Researcher: The site on this target, an HTH hxlR-type domain-containing protein from Thermoplasma, mixes aromatic rings with basic and polar side chains. A binder has to cover the rings while accommodating the charges and hydrogen-bonding groups beside them.

The target sequence is: MDKGETCPIVEAIREVGNENDLLVIRFLSDGSLGFNDMLRMAGNMSPKTLSNTLKRLQEKGIIARNVVSTQPFRVMYSLTQKGMDLKVVLNDLKAWGSKWLMTYNSYYVTNSQDSL

The starting minibinder, of 94 residues, is: PSISDADLEEFLRLLAAGDENAALAFAAEKGFPPMADYLEGNYERIRELLKDPEKGRKVALDLAEVDDLFEDEAEAEAFADEFVRRFRKLAAEQ

The two are predicted to dock like this:
């Protein structure tokens, strides 16, 4: 039994199994965004948490930080090809969540309040 | 990462003077890209909040925390108090 063998799904979970990582990838799925655009979309995420998430995703090669202008100074984040390839995974998670977590019983959703 | 007193003073001077491009470029060049990214598109709002001792303190904490300047919460709080105090002094001199 070779313990050096890696399982692709385990490696994928290690790479992107962080909730905040997936949230940022979801935000960037439709185009590039600035730091404060993402902060607004995240709602309750602190600037520190977003900064750490962006650094982590950059180190993993999933997003790129681009200085798109210097007068005025403007920075945009976007998905790399590695990040764009994760869109299919996110779509499948969304479909699963919609089927099993959000729509199976409106009675439970009504009584607990926050649907999406 | 750490910020020297000379670099902090220059950054605060740029913030107080209202020179957005210079402040953002300074932060990025001195090794604080997260701080510059947070300021981008937020500069005037952050500058106005820093004029208020209490609201400015929260903003100063956020600025320090995006770059992980301090591990100790007490040190971060002391930094934020000093940041606001020095900003307000420099802004009054404008």
């Amino acid at each position: 039994m070779d313990k050096g063998e890696t399982c692709p799904i385990v490696e994928a979970i290690r790479e992107v199994g962080n909730e905040n990582d997936l949230l940022v990838i979801r935000f960037l799925s439709d185009g590039s965004l600035g730091f404060n655009d993402m902060l607004r979309m995240a709602g309750n995420m602190s600037p520190k948490t977003l900064s750490n998430t962006l650094k982590r995703l950059q180190e993993k090669g999933i997003i790129a930080r681009n200085v798109v202008s210097t007068q005025p100074f403007r920075v945009m984040y976007s998905l790399t090809q590695k990040g764009m390839d994760l869109k299919v995974v996110l779509n499948d998670l969304k479909a699963w969540g919609s089927k099993w977590l959000m729509t199976y019983n409106s009675y439970y959703v009504t009584n607990s309040q926050d649907s999406l | 990462p750490s910020i020297s007193d000379a670099d902090l003073e220059e950054f605060l001077r740029l913030l107080a003077a209202g020179d957005e491009n210079a402040a953002l470029a300074f932060a990025a060049e001195k090794g604080f890209p997260p701080m510059a990214d947070y300021l981008e598109g937020n500069y005037e709002r952050i500058r106005e909040l820093l004029k208020d001792p209490e609201k400015g303190r929260k903003v100063a904490l956020d600025l320090a925390e995006v770059d992980d300047l301090f591990e100790d919460e007490a040190e971060a709080e002391a930094f934020a108090d000093e940041f606001v105090r020095r900003f307000r002094k420099l802004a009054a001199e404008q």

How do they meet?

Modeller: Binder helix 2 lies against the target loop carrying F73. Helix 3 and the loop after it reach target F35, N36, R65, R74 and Y77, while helix 5 rests on target P47, K48 and S51. All structures and effects on binding here are computed, not measured.

Researcher: If we introduce L24F in binder helix 2, should we expect an improvement?

Modeller: No, expect a large decline. L24 rests against target F73, and with phenylalanine there the complex has no reliable predicted arrangement. A larger, rigid ring may not fit where leucine does, though there are no new contacts to confirm that. The starting design remains our baseline.

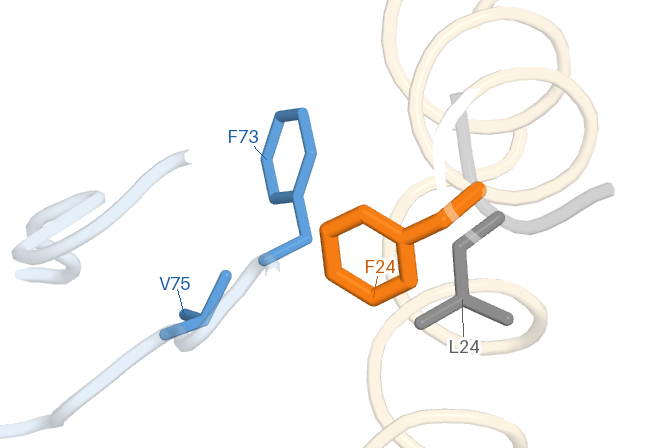
L24F beside target F73 and V75, with the old side chain gray, the new one orange and target residues blue. Dashes in these pictures mark polar contacts in a single prediction; the text counts only contacts that most of the models share.

Researcher: How does the loop mutant D68G fare against the baseline?

Modeller: It is predicted to fare worse. D68 only grazes target K48 and N52, yet the glycine mutant cannot be placed with confidence. Losing a negative charge near the lysine could matter, as could a looser backbone. D68 stays.

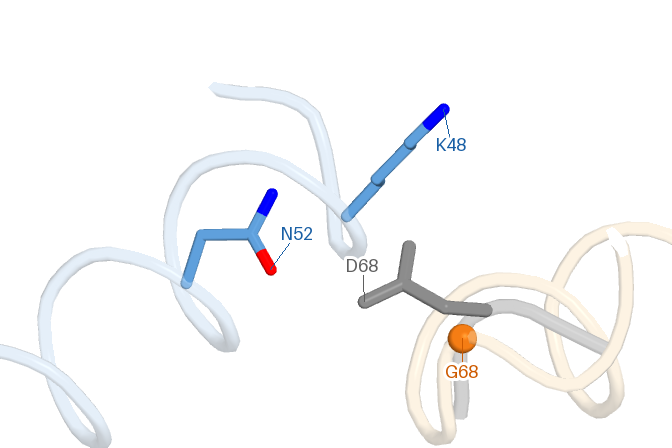
D68G with target K48 and N52.

Researcher: Should E40R, in the loop after helix 3, be considered a downgrade?

Modeller: Yes, a large predicted downgrade. E40 lies along target R74 and forms a salt bridge with it, and also makes a backbone hydrogen bond to target N36. The mutant has no dependable binding geometry, plausibly because an attractive pair becomes two neighbouring positive charges. E40 is retained.

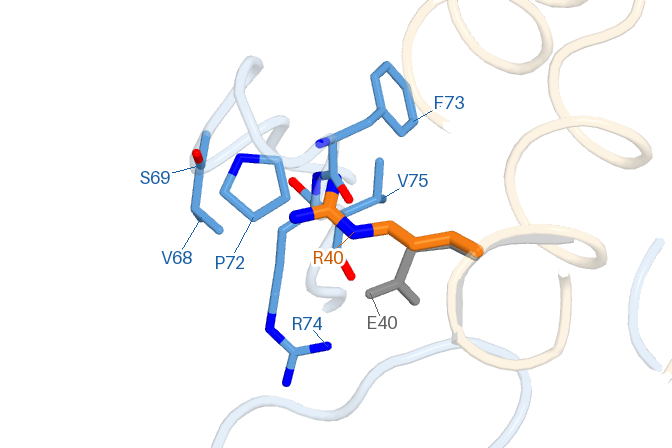
E40R laid onto the earlier design's pose, near target F73, R74 and V75.

Researcher: Should we expect P33E, in helix 3, to improve the binder?

Modeller: Yes, improvement is expected. Proline hardly reaches target R65, whereas glutamate settles against it. No salt bridge appears, so the gain may come from the longer side chain's reach. Binder N21 loses its hydrogen bond to the backbone of target T70, but the mutant still becomes the baseline.

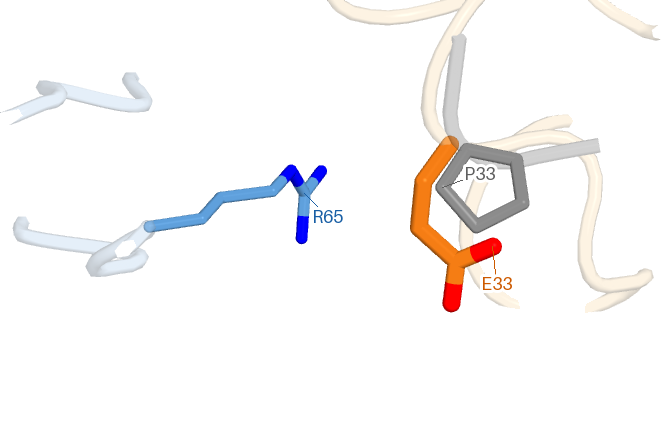
P33E next to target R65.

Researcher: How does E40I compare with that baseline?

Modeller: It fares far worse in the prediction and is dropped. Isoleucine cannot replace the glutamate's salt bridge to target R74, and no trustworthy complex emerges. Since a neutral residue fails as well as a positive one, I infer that avoiding repulsion is not enough and the glutamate itself contributes.

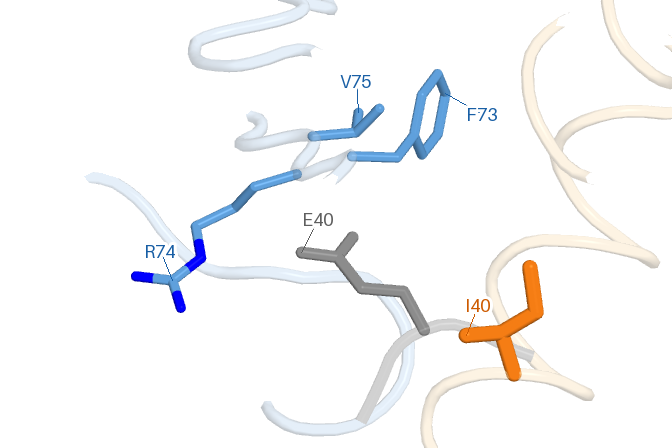
E40I laid onto the earlier design's pose, with target F73, R74 and V75.

Researcher: Is P34N, in helix 3, a downgrade?

Modeller: Yes, a severe one as modelled, so P34 stays. The proline only brushes target S51 and the mutant's placement is uncertain, so contacts don't explain this. Proline's restricted backbone may help set the geometry of a helix that carries much of the interface.

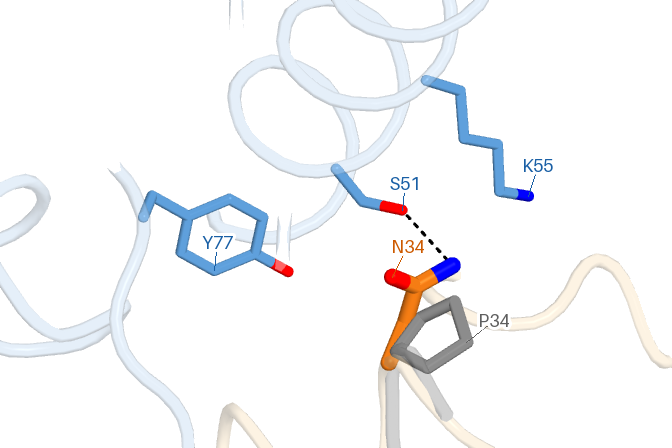
P34N with target S51, K55 and Y77.

Researcher: If we put A28E into helix 2, should the binder improve?

Modeller: Yes, a gain is expected. Alanine touches only target F73. Glutamate keeps that contact, reaches target V67 and forms a salt bridge with target R65. Its methylene groups seem to suit the nonpolar patch while its tip meets the charge.

Elsewhere, binder E33 also pairs with R65 and binder A25 meets F73, while binder D37 leaves target V75 and binder N42 loses its hydrogen bond to target N36. A28E is carried forward.

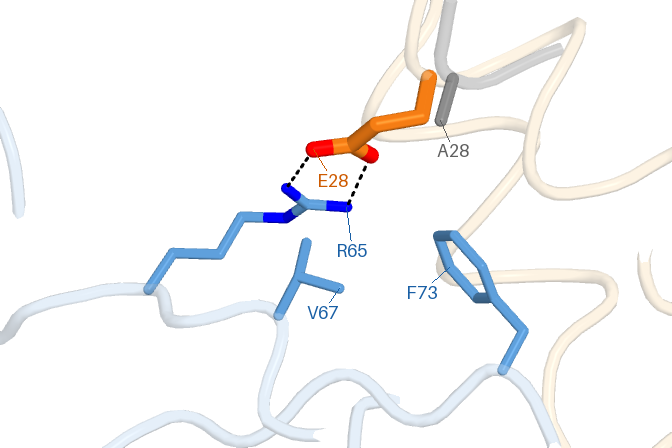
A28E among target R65, V67 and F73.

Researcher: How does A25R, on the same helix, fare?

Modeller: About equally, by prediction. Arginine leans on target F73 as alanine does, and binder E33 loses its salt bridge to target R65. The added length and charge find no new partner, and the baseline keeps A25.

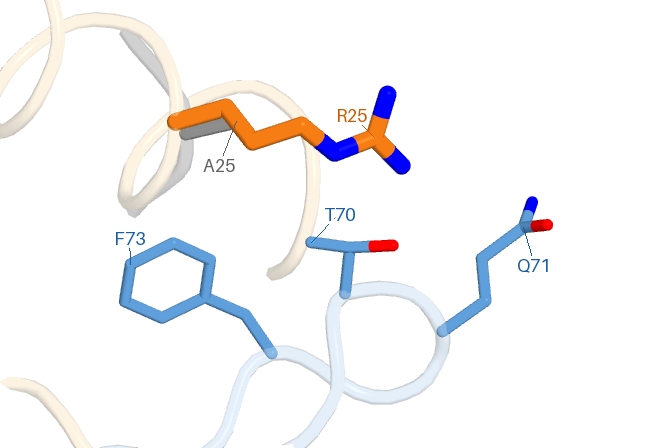
A25R near target T70, Q71 and F73.

Researcher: Should N21W+A25I, both in helix 2, count as a downgrade?

Modeller: Yes, a predicted downgrade. N21 touches target P72 and hydrogen-bonds to the backbone of target F73. Tryptophan covers target Q71 and P72 but gives up that bond. I25 keeps alanine's contact with F73, and binder A36 and E40 join it on that residue. Extra packing may not repay the lost hydrogen bond, but the two mutations can't be separated. Neither is kept.

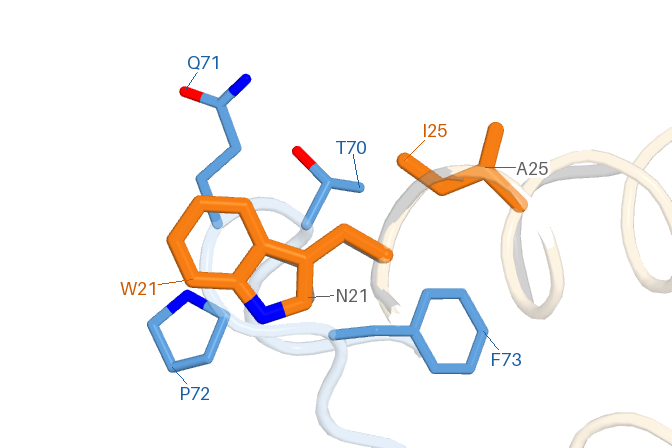
N21W+A25I along target T70, Q71, P72 and F73.

Researcher: Would E28A+N42D, in helix 2 and the loop after helix 3, bring an improvement?

Modeller: No, expect a steep decline. Back as alanine, position 28 keeps target F73 but loses target V67 and the salt bridge to target R65. D42 scarcely reaches target N36, where N42 sits snugly. Binder E33 also loses its bridge to R65, and binder D37 loses a backbone hydrogen bond to N36 while regaining target V75.

Given the earlier gain from A28E, its reversal probably contributes, though N42D's share is unknown. The baseline stands.

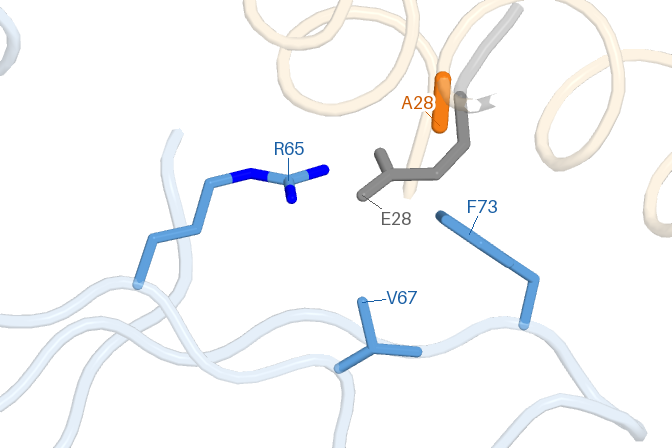
E28A with target R65, V67 and F73.

Researcher: How does I46K, in helix 4, fare against the target?

Modeller: It is predicted to fare better. Isoleucine has no lasting target contact, whereas lysine hydrogen-bonds to target N36, presumably because its long, flexible chain brings a donor within reach. Binder E40 gains contact with target F73. The mutant becomes the baseline despite losing binder E33's salt bridge to target R65 and binder D37's backbone hydrogen bond to N36.

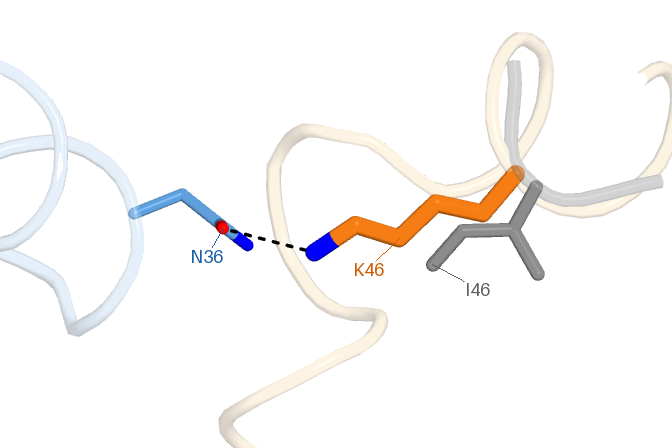
I46K beside target N36.

Researcher: Is E33G+V66A, in helices 3 and 5, a step down?

Modeller: Yes, a big step down in the prediction. G33 trades packing against target R65 for a backbone hydrogen bond to it. A66 keeps the backbone hydrogen bond to target S51 but loses valine's close fit against target P47 and S51. Binder D37 recovers its bond to target N36, while binder E40 and N42 slip off target F73 and N36 respectively.

Both mutations remove side-chain bulk, and glycine can weaken a helix, so either could be responsible. Both are discarded.

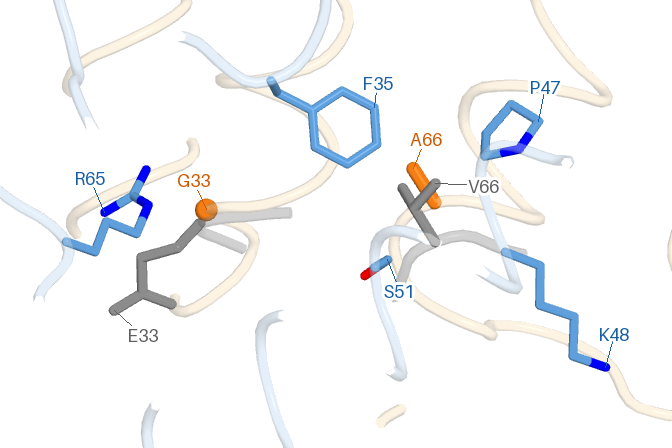
E33G+V66A with target F35, P47, K48, S51 and R65.

Researcher: If we introduce D68E in the loop, should we expect a gain?

Modeller: No, expect no meaningful change. Aspartate skims target K48 and N52, and the longer glutamate makes a hydrogen bond to N52. Such a bond may be worth little in competition with water. Taken with D68G, this suggests either acid serves here. D68 remains.

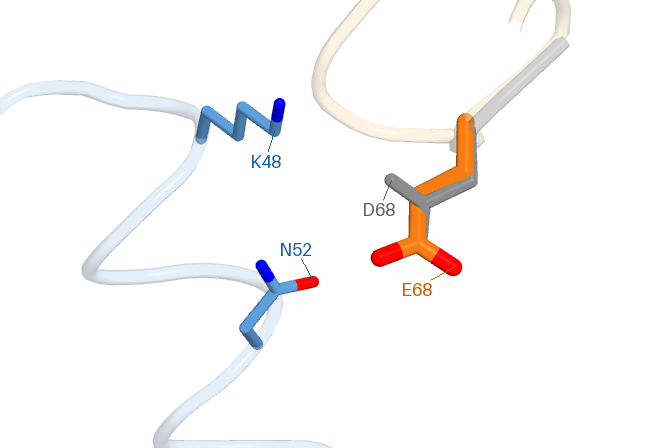
D68E near target K48 and N52.

Researcher: How does M35I+N42D, in helix 3 and the following loop, compare?

Modeller: It fares better as computed, and both mutations enter the baseline. Neither methionine nor isoleucine at 35 makes a persistent target contact, D42 sits against target N36 as N42 does, and binder A25 loses touch with target F73. Those contacts don't explain the gain.

Isoleucine might adjust the binder's internal packing, or aspartate might suit this basic surface, but neither is tried alone. N42D also appears in the much poorer E28A+N42D mutant, which shows why a pair's result can't be assigned to one member.

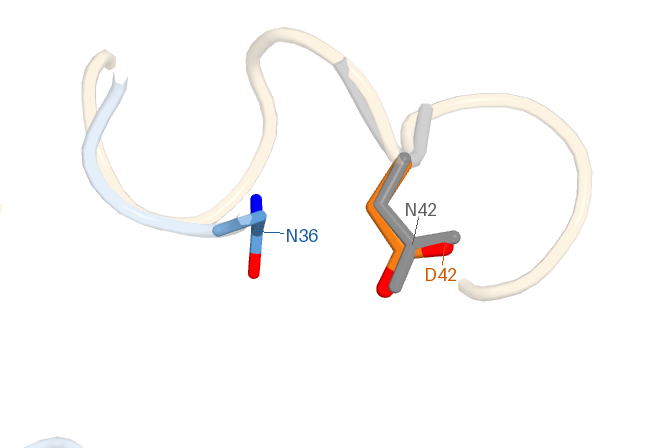
N42D beside target N36.

Researcher: Should L39F, in helix 3, be considered a downgrade?

Modeller: No, it is predicted to be essentially a lateral move. Both side chains make only glancing contact with target N36. Binder A36 gains contact with target F73 while binder Y38 loses it with target F35, changes that may offset each other. L39 stays.

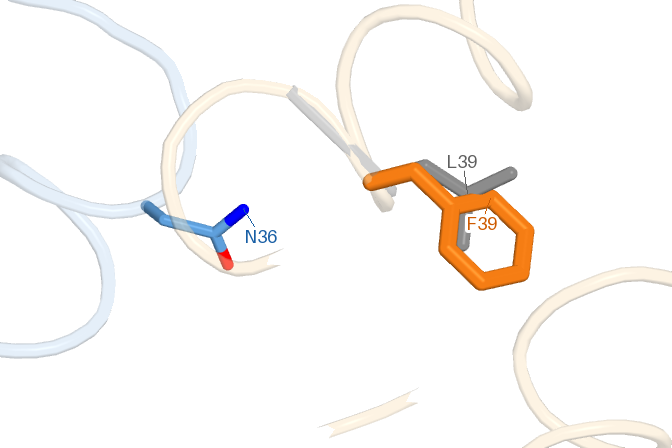
L39F with target N36.

Researcher: Should we expect E33Y to improve the binder?

Modeller: No, expect little difference. Tyrosine lies against target R65 just as glutamate does. That supports the idea that this position benefits from a side chain able to reach the arginine, with negative charge optional. E33 is kept.

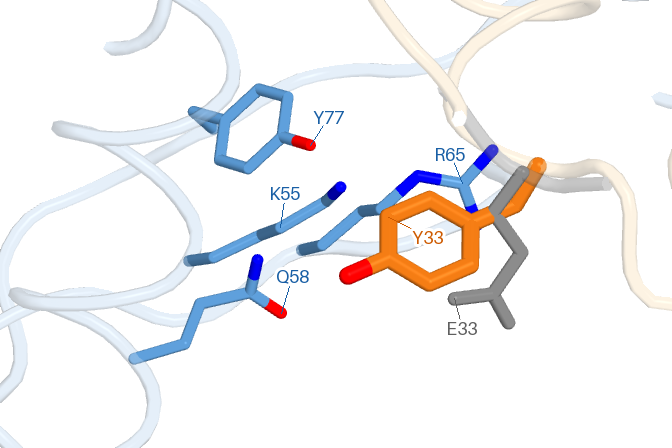
E33Y among target K55, Q58, R65 and Y77.

Researcher: Which design is best overall?

Modeller: The one carrying A28E+P33E+M35I+N42D+I46K. It is predicted to bind far better than the start, with a confidently modelled interface.

Its sequence is: PSISDADLEEFLRLLAAGDENAALAFAEEKGFEPIADYLEGDYERKRELLKDPEKGRKVALDLAEVDDLFEDEAEAEAFADEFVRRFRKLAAEQ

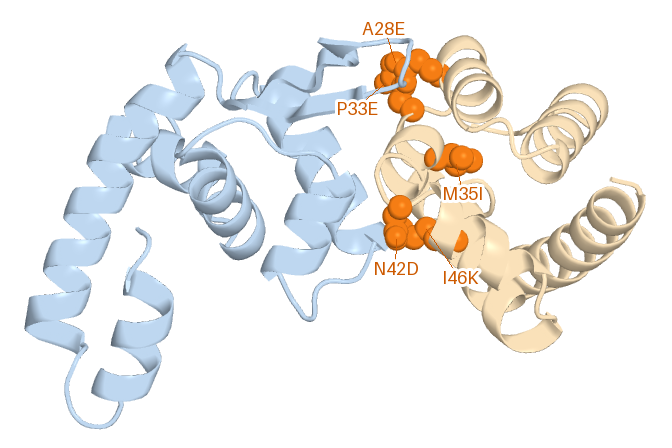
The whole final complex, with the target pale blue, the binder pale orange and side chains that differ from the start as orange spheres.

Researcher: What does this target want from a binder?

Modeller: The predictions favor acids facing its basic residues: binder E40 at target R74, and binder E28 and D37 at target R65. Either acid serves at binder position 68, where aspartate pairs with target K48 in the final model. Position 33 accepts glutamate or tyrosine against R65, and lysine at 46 supplies a hydrogen bond to target N36.

Around these, the favored design keeps binder L24 on target F73, N21 bonded to that residue's backbone, Y38 on target F35 and P47, and V66 on target P47 and S51, although N21, Y38 and V66 are never changed alone. Binder I35 and D42 are supported only as a pair.

The predictions argue against arginine or isoleucine at binder position 40, phenylalanine at 24, glycine at 68 and asparagine in place of P34. They also disfavor enlarging 21 and 25 together, or shrinking 33 and 66 together.